Biochemist: The target is a type I restriction enzyme HsdR N-terminal domain-containing protein from a Flavobacteriales bacterium.

Target sequence: MGQGRIKCIVRNKWVAMTPEELVRQGVLTFLIDQLHYPKGRFVVEKVVKVNGMNKRADAIIHDTEGRPQMVIECKRKDSPLDQRTVAQIAMYNRSLDAPYLLLTNGEDAHILHISMESDSISTLRTIPNYEELMNHAV

Starting minibinder: MIRFFANKYFSPLFLIFLRRILKEDPSKLREVIEIEAALDKRKGNDEEAKFYEELLKKSDEELEEFFKKEIKKIQ

This is the structural model for those sequences.
Amino acid sequence: MGQGRIKCIVRNKWVAMTPEELVRQGVLTFLIDQLHYPKGRFVVEKVVKVNGMNKRADAIIHDTEGRPQMVIECKRKDSPLDQRTVAQIAMYNRSLDAPYLLLTNGEDAHILHISMESDSISTLRTIPNYEELMNHAV
Amino acid sequence: MIRFFANKYFSPLFLIFLRRILKEDPSKLREVIEIEAALDKRKGNDEEAKFYEELLKKSDEELEEFFKKEIKKIQ
């Protein structure tokens, strides 16, 4: 089966080639190949139950102890990432207990630090490599 | 906000993804470009849409060679 499917770099299986999947695979490939994120730390298309509700993240990156460190949310290239959309997605993802959120449509990205302690969200200026993420040097 | 650095038409993320496609399954290249062309048309970006339409007129071999050159530029 060749048409309409591509291989996921993390799951190593064939998935539907949708506009959103192209963005996801681009981001995953970039993080792994350029920013040295280990494939084994990713879970892709994770469904998590929070207060009886199913929540879905496009990908979650974990530390060496298995704790979530970054949630990745991908949108289609033709989906604008305005401030209201970013805020809504950040609020939706705060219950996943990862301190960082990467939101992208493949052209633009937002990387946010989400503090549950101070109930605050702040913006980072660069996407950290994996070593920087693990050391919180962002 | 972070803007992925690119030439006028291609982000580094997209070119890095295409590098993988060219290595693993070049036959997917045209299909990927067709999706991108359709997305640019929906955005109303006529210049980009026309650019992709012209790319799609290339043979498969020409299209592969074109992107191999673009990928080299993001060293």

Structural biologist: All the structures and binding effects here are computed, and would take experiments to confirm.

Biochemist: With the starting binder as the template, does R3S weaken binding?

Structural biologist: No, predicted binding looks unaffected. R3, in the binder's opening loop, forms a salt bridge with target D108, whereas serine only grazes E107 and D108. The bridge seems dispensable, and with nothing gained the template keeps R3.

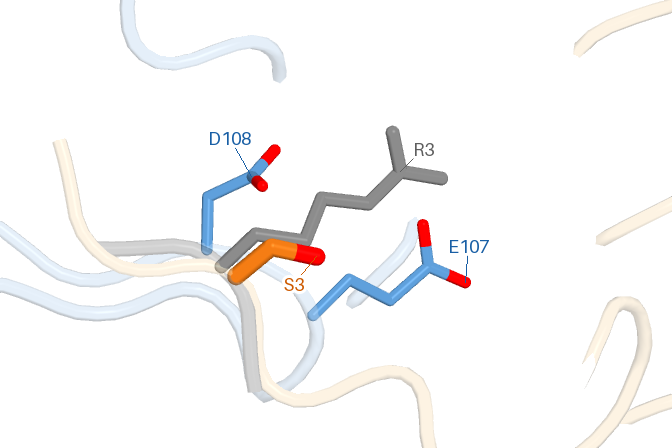
R3S beside target E107 and D108, with the old side chain gray, the new one orange and target residues blue. Here and below, any dashes link polar atoms that lie close in one sampled model; the discussion ignores those that don't recur across predictions.

Biochemist: Would the R20E variant bind better or worse than the template?

Structural biologist: Worse, by the predictions. From the binder's first helix, R20 hydrogen bonds to the target's K7 backbone, Q25 and T29, and lies against I9. Glutamate, shorter and unable to donate hydrogen bonds, only touches T29. New contacts elsewhere, including a salt bridge from binder R19 to target D33, do not make up the loss.

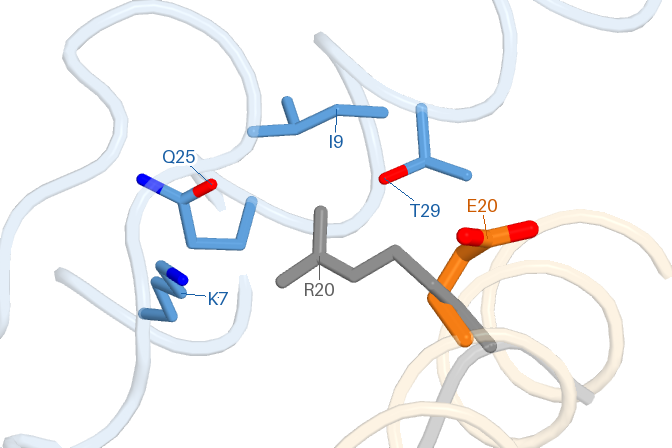
R20E with target K7, I9, Q25 and T29.

Biochemist: How would R20D change the interaction?

Structural biologist: It is predicted to weaken it greatly, and the binder can no longer be placed reliably. That leaves no new contacts to read, but aspartate shares glutamate's charge with even less reach, so it probably cannot replace arginine's hydrogen bonds.

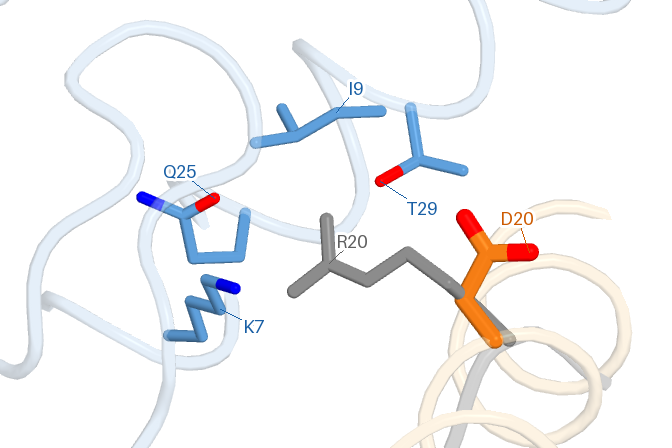
R20D near target K7, I9, Q25 and T29.

Biochemist: True or false: V32Y would cost the binder some of its binding.

Structural biologist: True, much of the predicted binding is lost. V32, in the binder's second helix, nestles against target M17 and L22. With tyrosine no convincing complex emerges, perhaps because the ring is too large for that space.

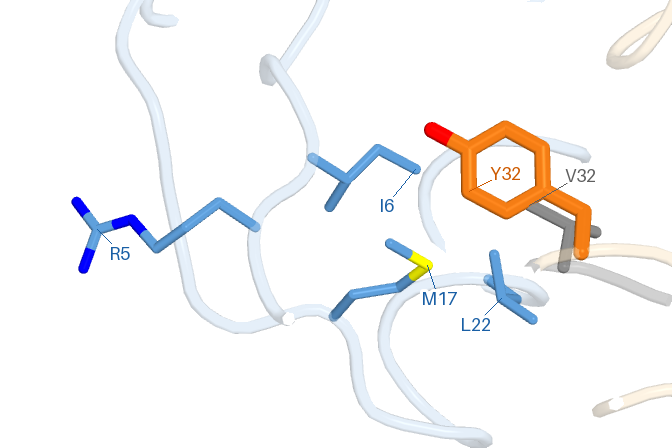
V32Y among target R5, I6, M17 and L22.

Biochemist: If V32G went in, would the complex be more or less stable?

Structural biologist: Far less stable in the prediction, again without a dependable binding arrangement. Glycine removes the side chain that meets target M17 and L22, and it also tends to destabilize helices. Together with tyrosine, this suggests that the site needs a nonpolar group of modest size.

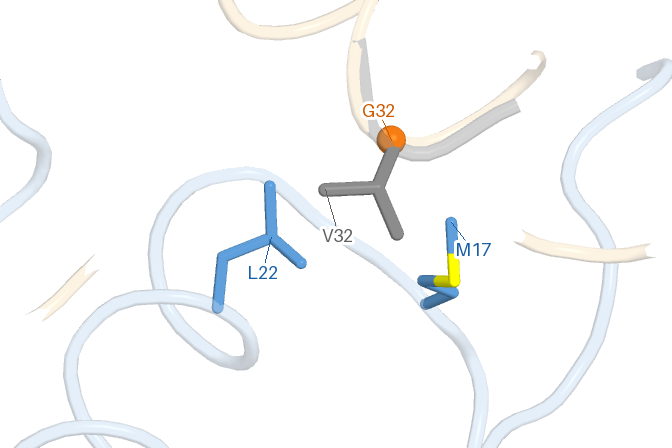
V32G opposite target M17 and L22.

Biochemist: Does the E31R variant bind more tightly than the template?

Structural biologist: No, it is expected to bind about as tightly. Glutamate and arginine both rest against target M17 from the second helix, so charge seems to matter little here. The template keeps E31.

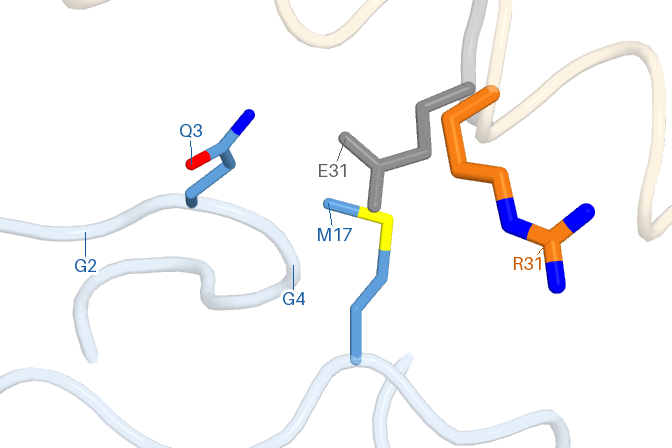
E31R beside target G2, Q3, G4 and M17.

Biochemist: Does I16Q weaken binding?

Structural biologist: Yes, it is predicted to. I16, in the first helix, contacts target T29, F30 and Q34, while glutamine retains only Q34. A long polar side chain is probably a poor partner for the nonpolar ring of F30.

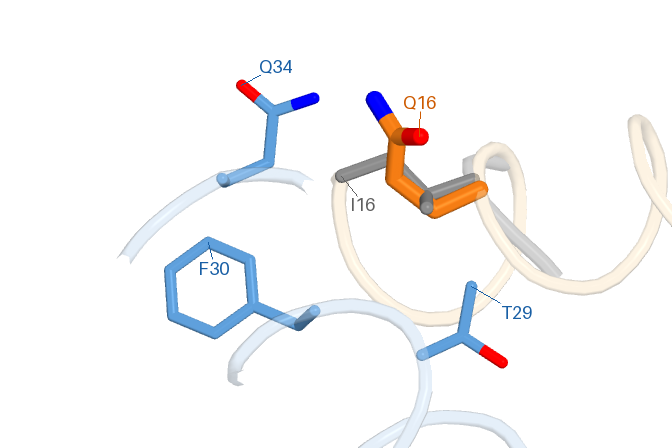
I16Q facing target T29, F30 and Q34.

Biochemist: Would I35E bind better or worse than the template?

Structural biologist: Much worse, according to the model, which finds no trustworthy placement for the binder. I35 extends from the second helix onto target M17, P19 and L22. Glutamate would bring a charge onto that hydrophobic patch, likely shedding water without finding a partner in return.

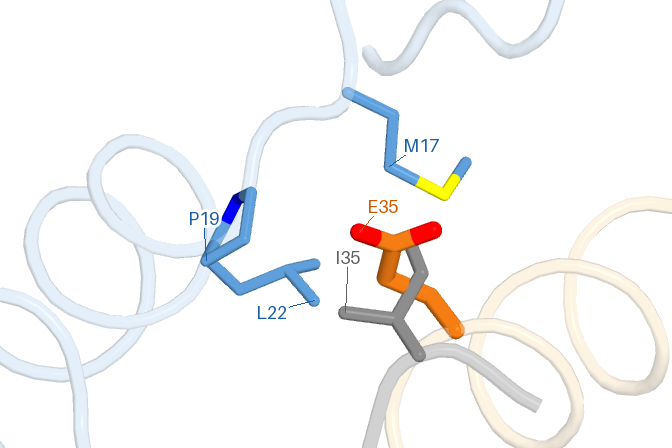
I35E at target M17, P19 and L22.

Biochemist: How would D25L change the interaction?

Structural biologist: It would weaken it, as modelled. D25, in a binder loop, only brushes target W14. Leucine settles against I6 and W14, while binder K28 loses its hydrogen bond to the target's R5 backbone. The added hydrophobic contact looks favorable, so the contacts do not clearly explain the decline.

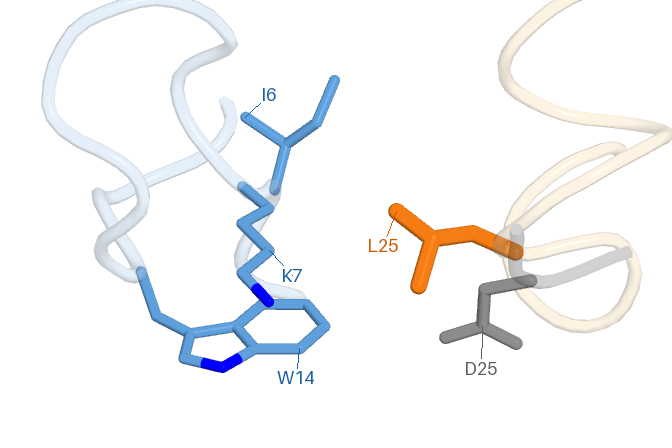
D25L near target I6, K7 and W14.

Biochemist: True or false: E31D would cost some binding.

Structural biologist: False; predicted binding is retained. Aspartate still touches target M17, as glutamate does, so the position appears to tolerate a shorter side chain. The template is unchanged.

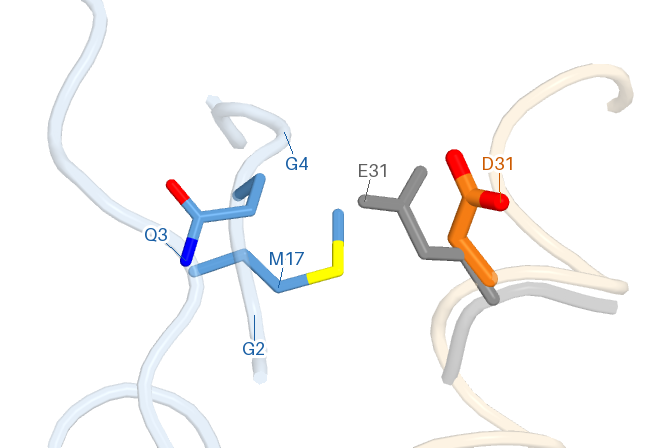
E31D alongside target G2, Q3, G4 and M17.

Biochemist: With F4Y, would the complex be more or less stable?

Structural biologist: About equally stable, as computed. F4, in the opening loop, makes a backbone-to-backbone hydrogen bond with target E107 and contacts E107, D108, A109 and I127. Tyrosine keeps that bond but packs only against I127, which binder I2 stops touching. The retained bond and ring contact may be enough. F4 stays.

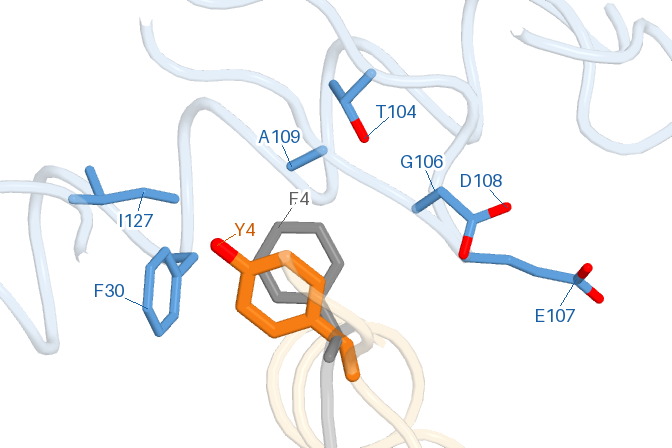
F4Y with target E107, D108, A109, I127 and nearby residues.

Biochemist: Does E31Q bind more tightly than the template?

Structural biologist: No, just as tightly in the model. Glutamine preserves the contact with target M17 and adds a hydrogen bond to the Q3 backbone. Such a bond may simply replace one to water, and the substitution is not adopted.

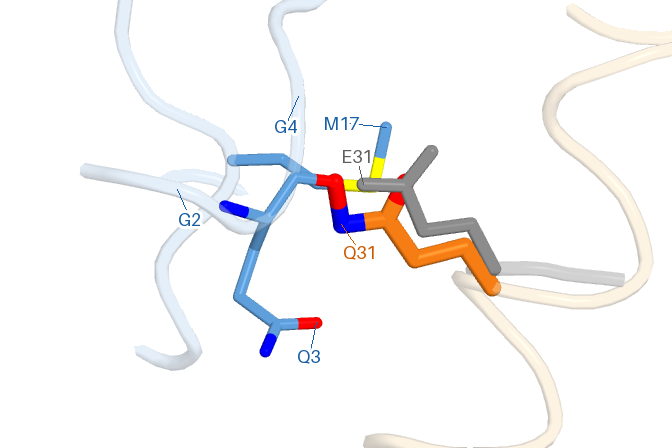
E31Q next to target G2, Q3, G4 and M17.

Biochemist: Does R20N weaken binding?

Structural biologist: Yes, predicted binding falls. Asparagine merely skims target I9, T29 and D33, and arginine's hydrogen bonds disappear. Salt bridges form from binder R19 to target D33 and from binder E24 to target K7, without compensating. Since a neutral replacement also suffers, arginine's reach and bonding probably matter, beyond simply avoiding negative charge.

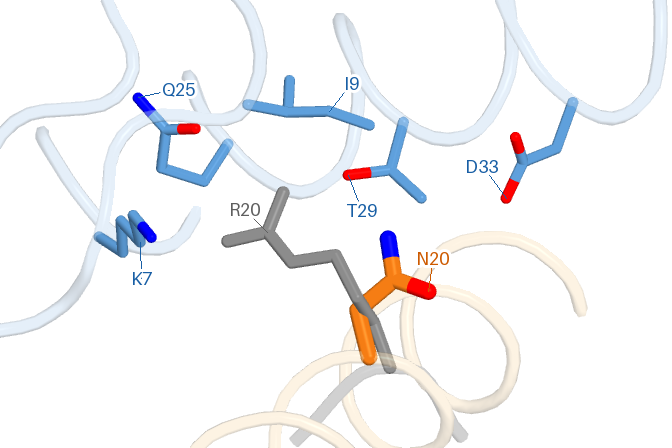
R20N among target K7, I9, Q25, T29 and D33.

Biochemist: Would K28L bind better or worse than the template?

Structural biologist: Neither; the prediction is about the same. K28, in the second helix, hydrogen bonds to the backbone of target G2 and R5 and touches G2 and M17. Leucine gives up the bonds, keeps the packing and adds I6, possibly an even trade. The template retains K28.

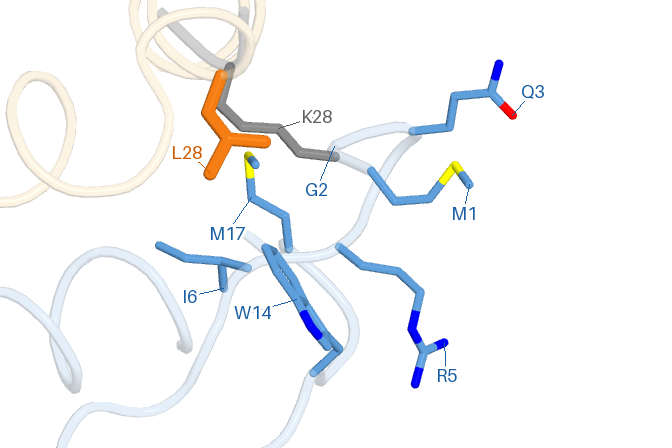
K28L with target G2, R5, I6, M17 and their neighbors.

Biochemist: How would R3Q change the interaction?

Structural biologist: It likely wouldn't change it, going by the model. Like serine, glutamine loses the salt bridge to target D108 and sits only lightly against E107 and D108. This supports the idea that the bridge contributes little, though R3 remains.

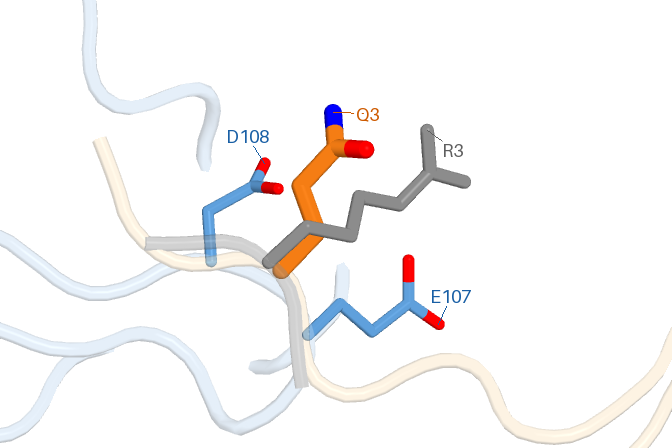
R3Q beside target E107 and D108.

Biochemist: True or false: I16A would cost some binding.

Structural biologist: False; it gains predicted binding. Alanine lets go of target T29 and Q34 but holds F30, and binder P12 now reaches F30 too. A small nonpolar residue, well suited to a helix, may let this segment sit more snugly on the ring, whereas glutamine loses touch with it. I16A joins the template.

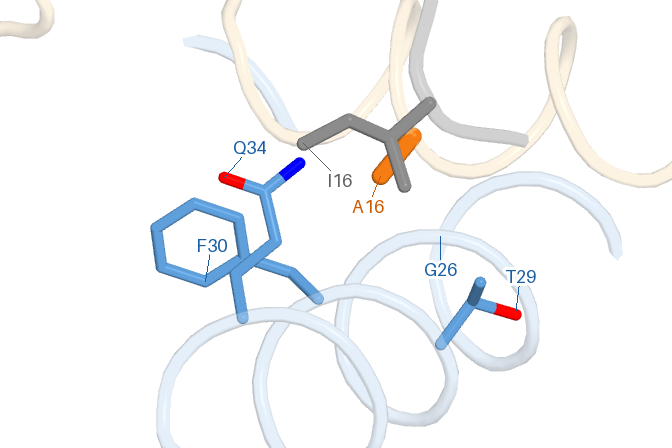
I16A facing target G26, T29, F30 and Q34.

Biochemist: If L13F went into that new template, would the complex be more or less stable?

Structural biologist: More stable, the calculations indicate. L13, in the first helix, contacts target G26, V27, F30 and G106. Phenylalanine keeps these and extends to T104, A109 and I127. The larger ring seems to fill a mostly nonpolar hollow better, although binder I2 loses contact with target I127, and binder F4 with target D108. L13F is carried forward alongside I16A.

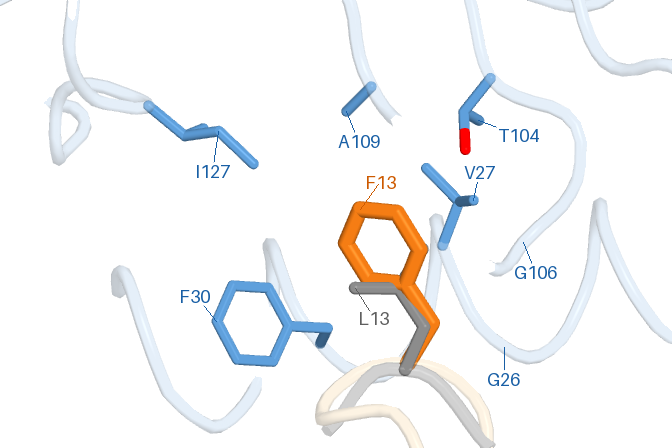
L13F among target G26, V27, F30, T104, G106, A109 and I127.

Biochemist: Does the D25Q variant bind more tightly than this template?

Structural biologist: No, predicted binding is about equal. D25 has no lasting target contact here, while glutamine hydrogen bonds to the backbone of target R5 and K7 and touches I6 and W14. Meanwhile, binder K28 loses its bond to target R5, and binder V32 its contact with target L22. Gains and losses may cancel, and D25 stays.

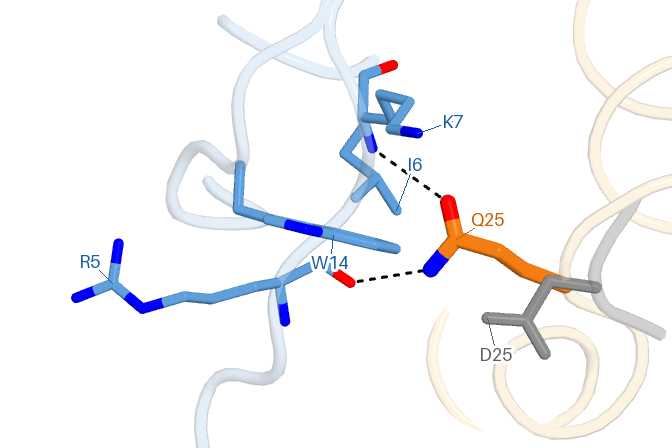
D25Q near target R5, I6, K7 and W14.

Biochemist: Which design is best overall?

Structural biologist: The starting binder with I16A and L13F. It is predicted to bind far better than the start, with a confidently modelled interface.

Final sequence: MIRFFANKYFSPFFLAFLRRILKEDPSKLREVIEIEAALDKRKGNDEEAKFYEELLKKSDEELEEFFKKEIKKIQ

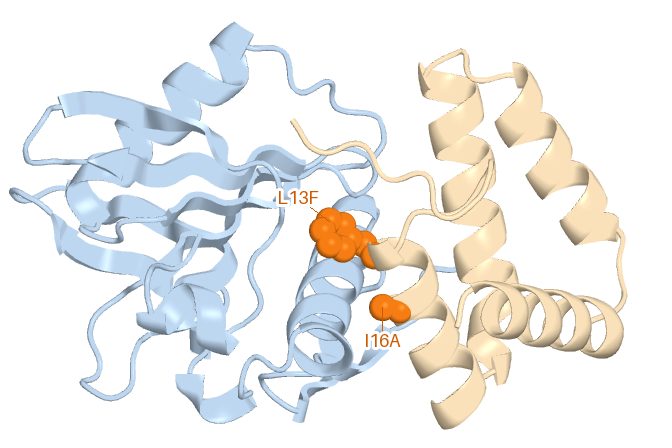
The final complex, with the target pale blue, the binder pale orange and the substituted side chains as orange spheres.

Biochemist: What does this target want from a binder?

Structural biologist: The predictions favor hydrophobic side chains sized to their sites. On the binder's first helix, that means phenylalanine at 13, between target V27, F30 and I127, and a small alanine at 16 against F30. On the second, it means V32 and I35 covering target M17 and L22. They also favor arginine at 20, which reaches the target's K7 backbone, Q25 and T29.

Binder positions 3, 4, 28 and 31 tolerate the replacements tried, and extra contacts from 25 bring no predicted gain. Binder F17 against target L22, and E36 and D40 paired with target K77, also belong to the modelled interface, but no substitution probes them. The predictions argue against shorter polar or acidic residues at 20, tyrosine or glycine at 32, negative charge at 35, glutamine at 16 and leucine at 25.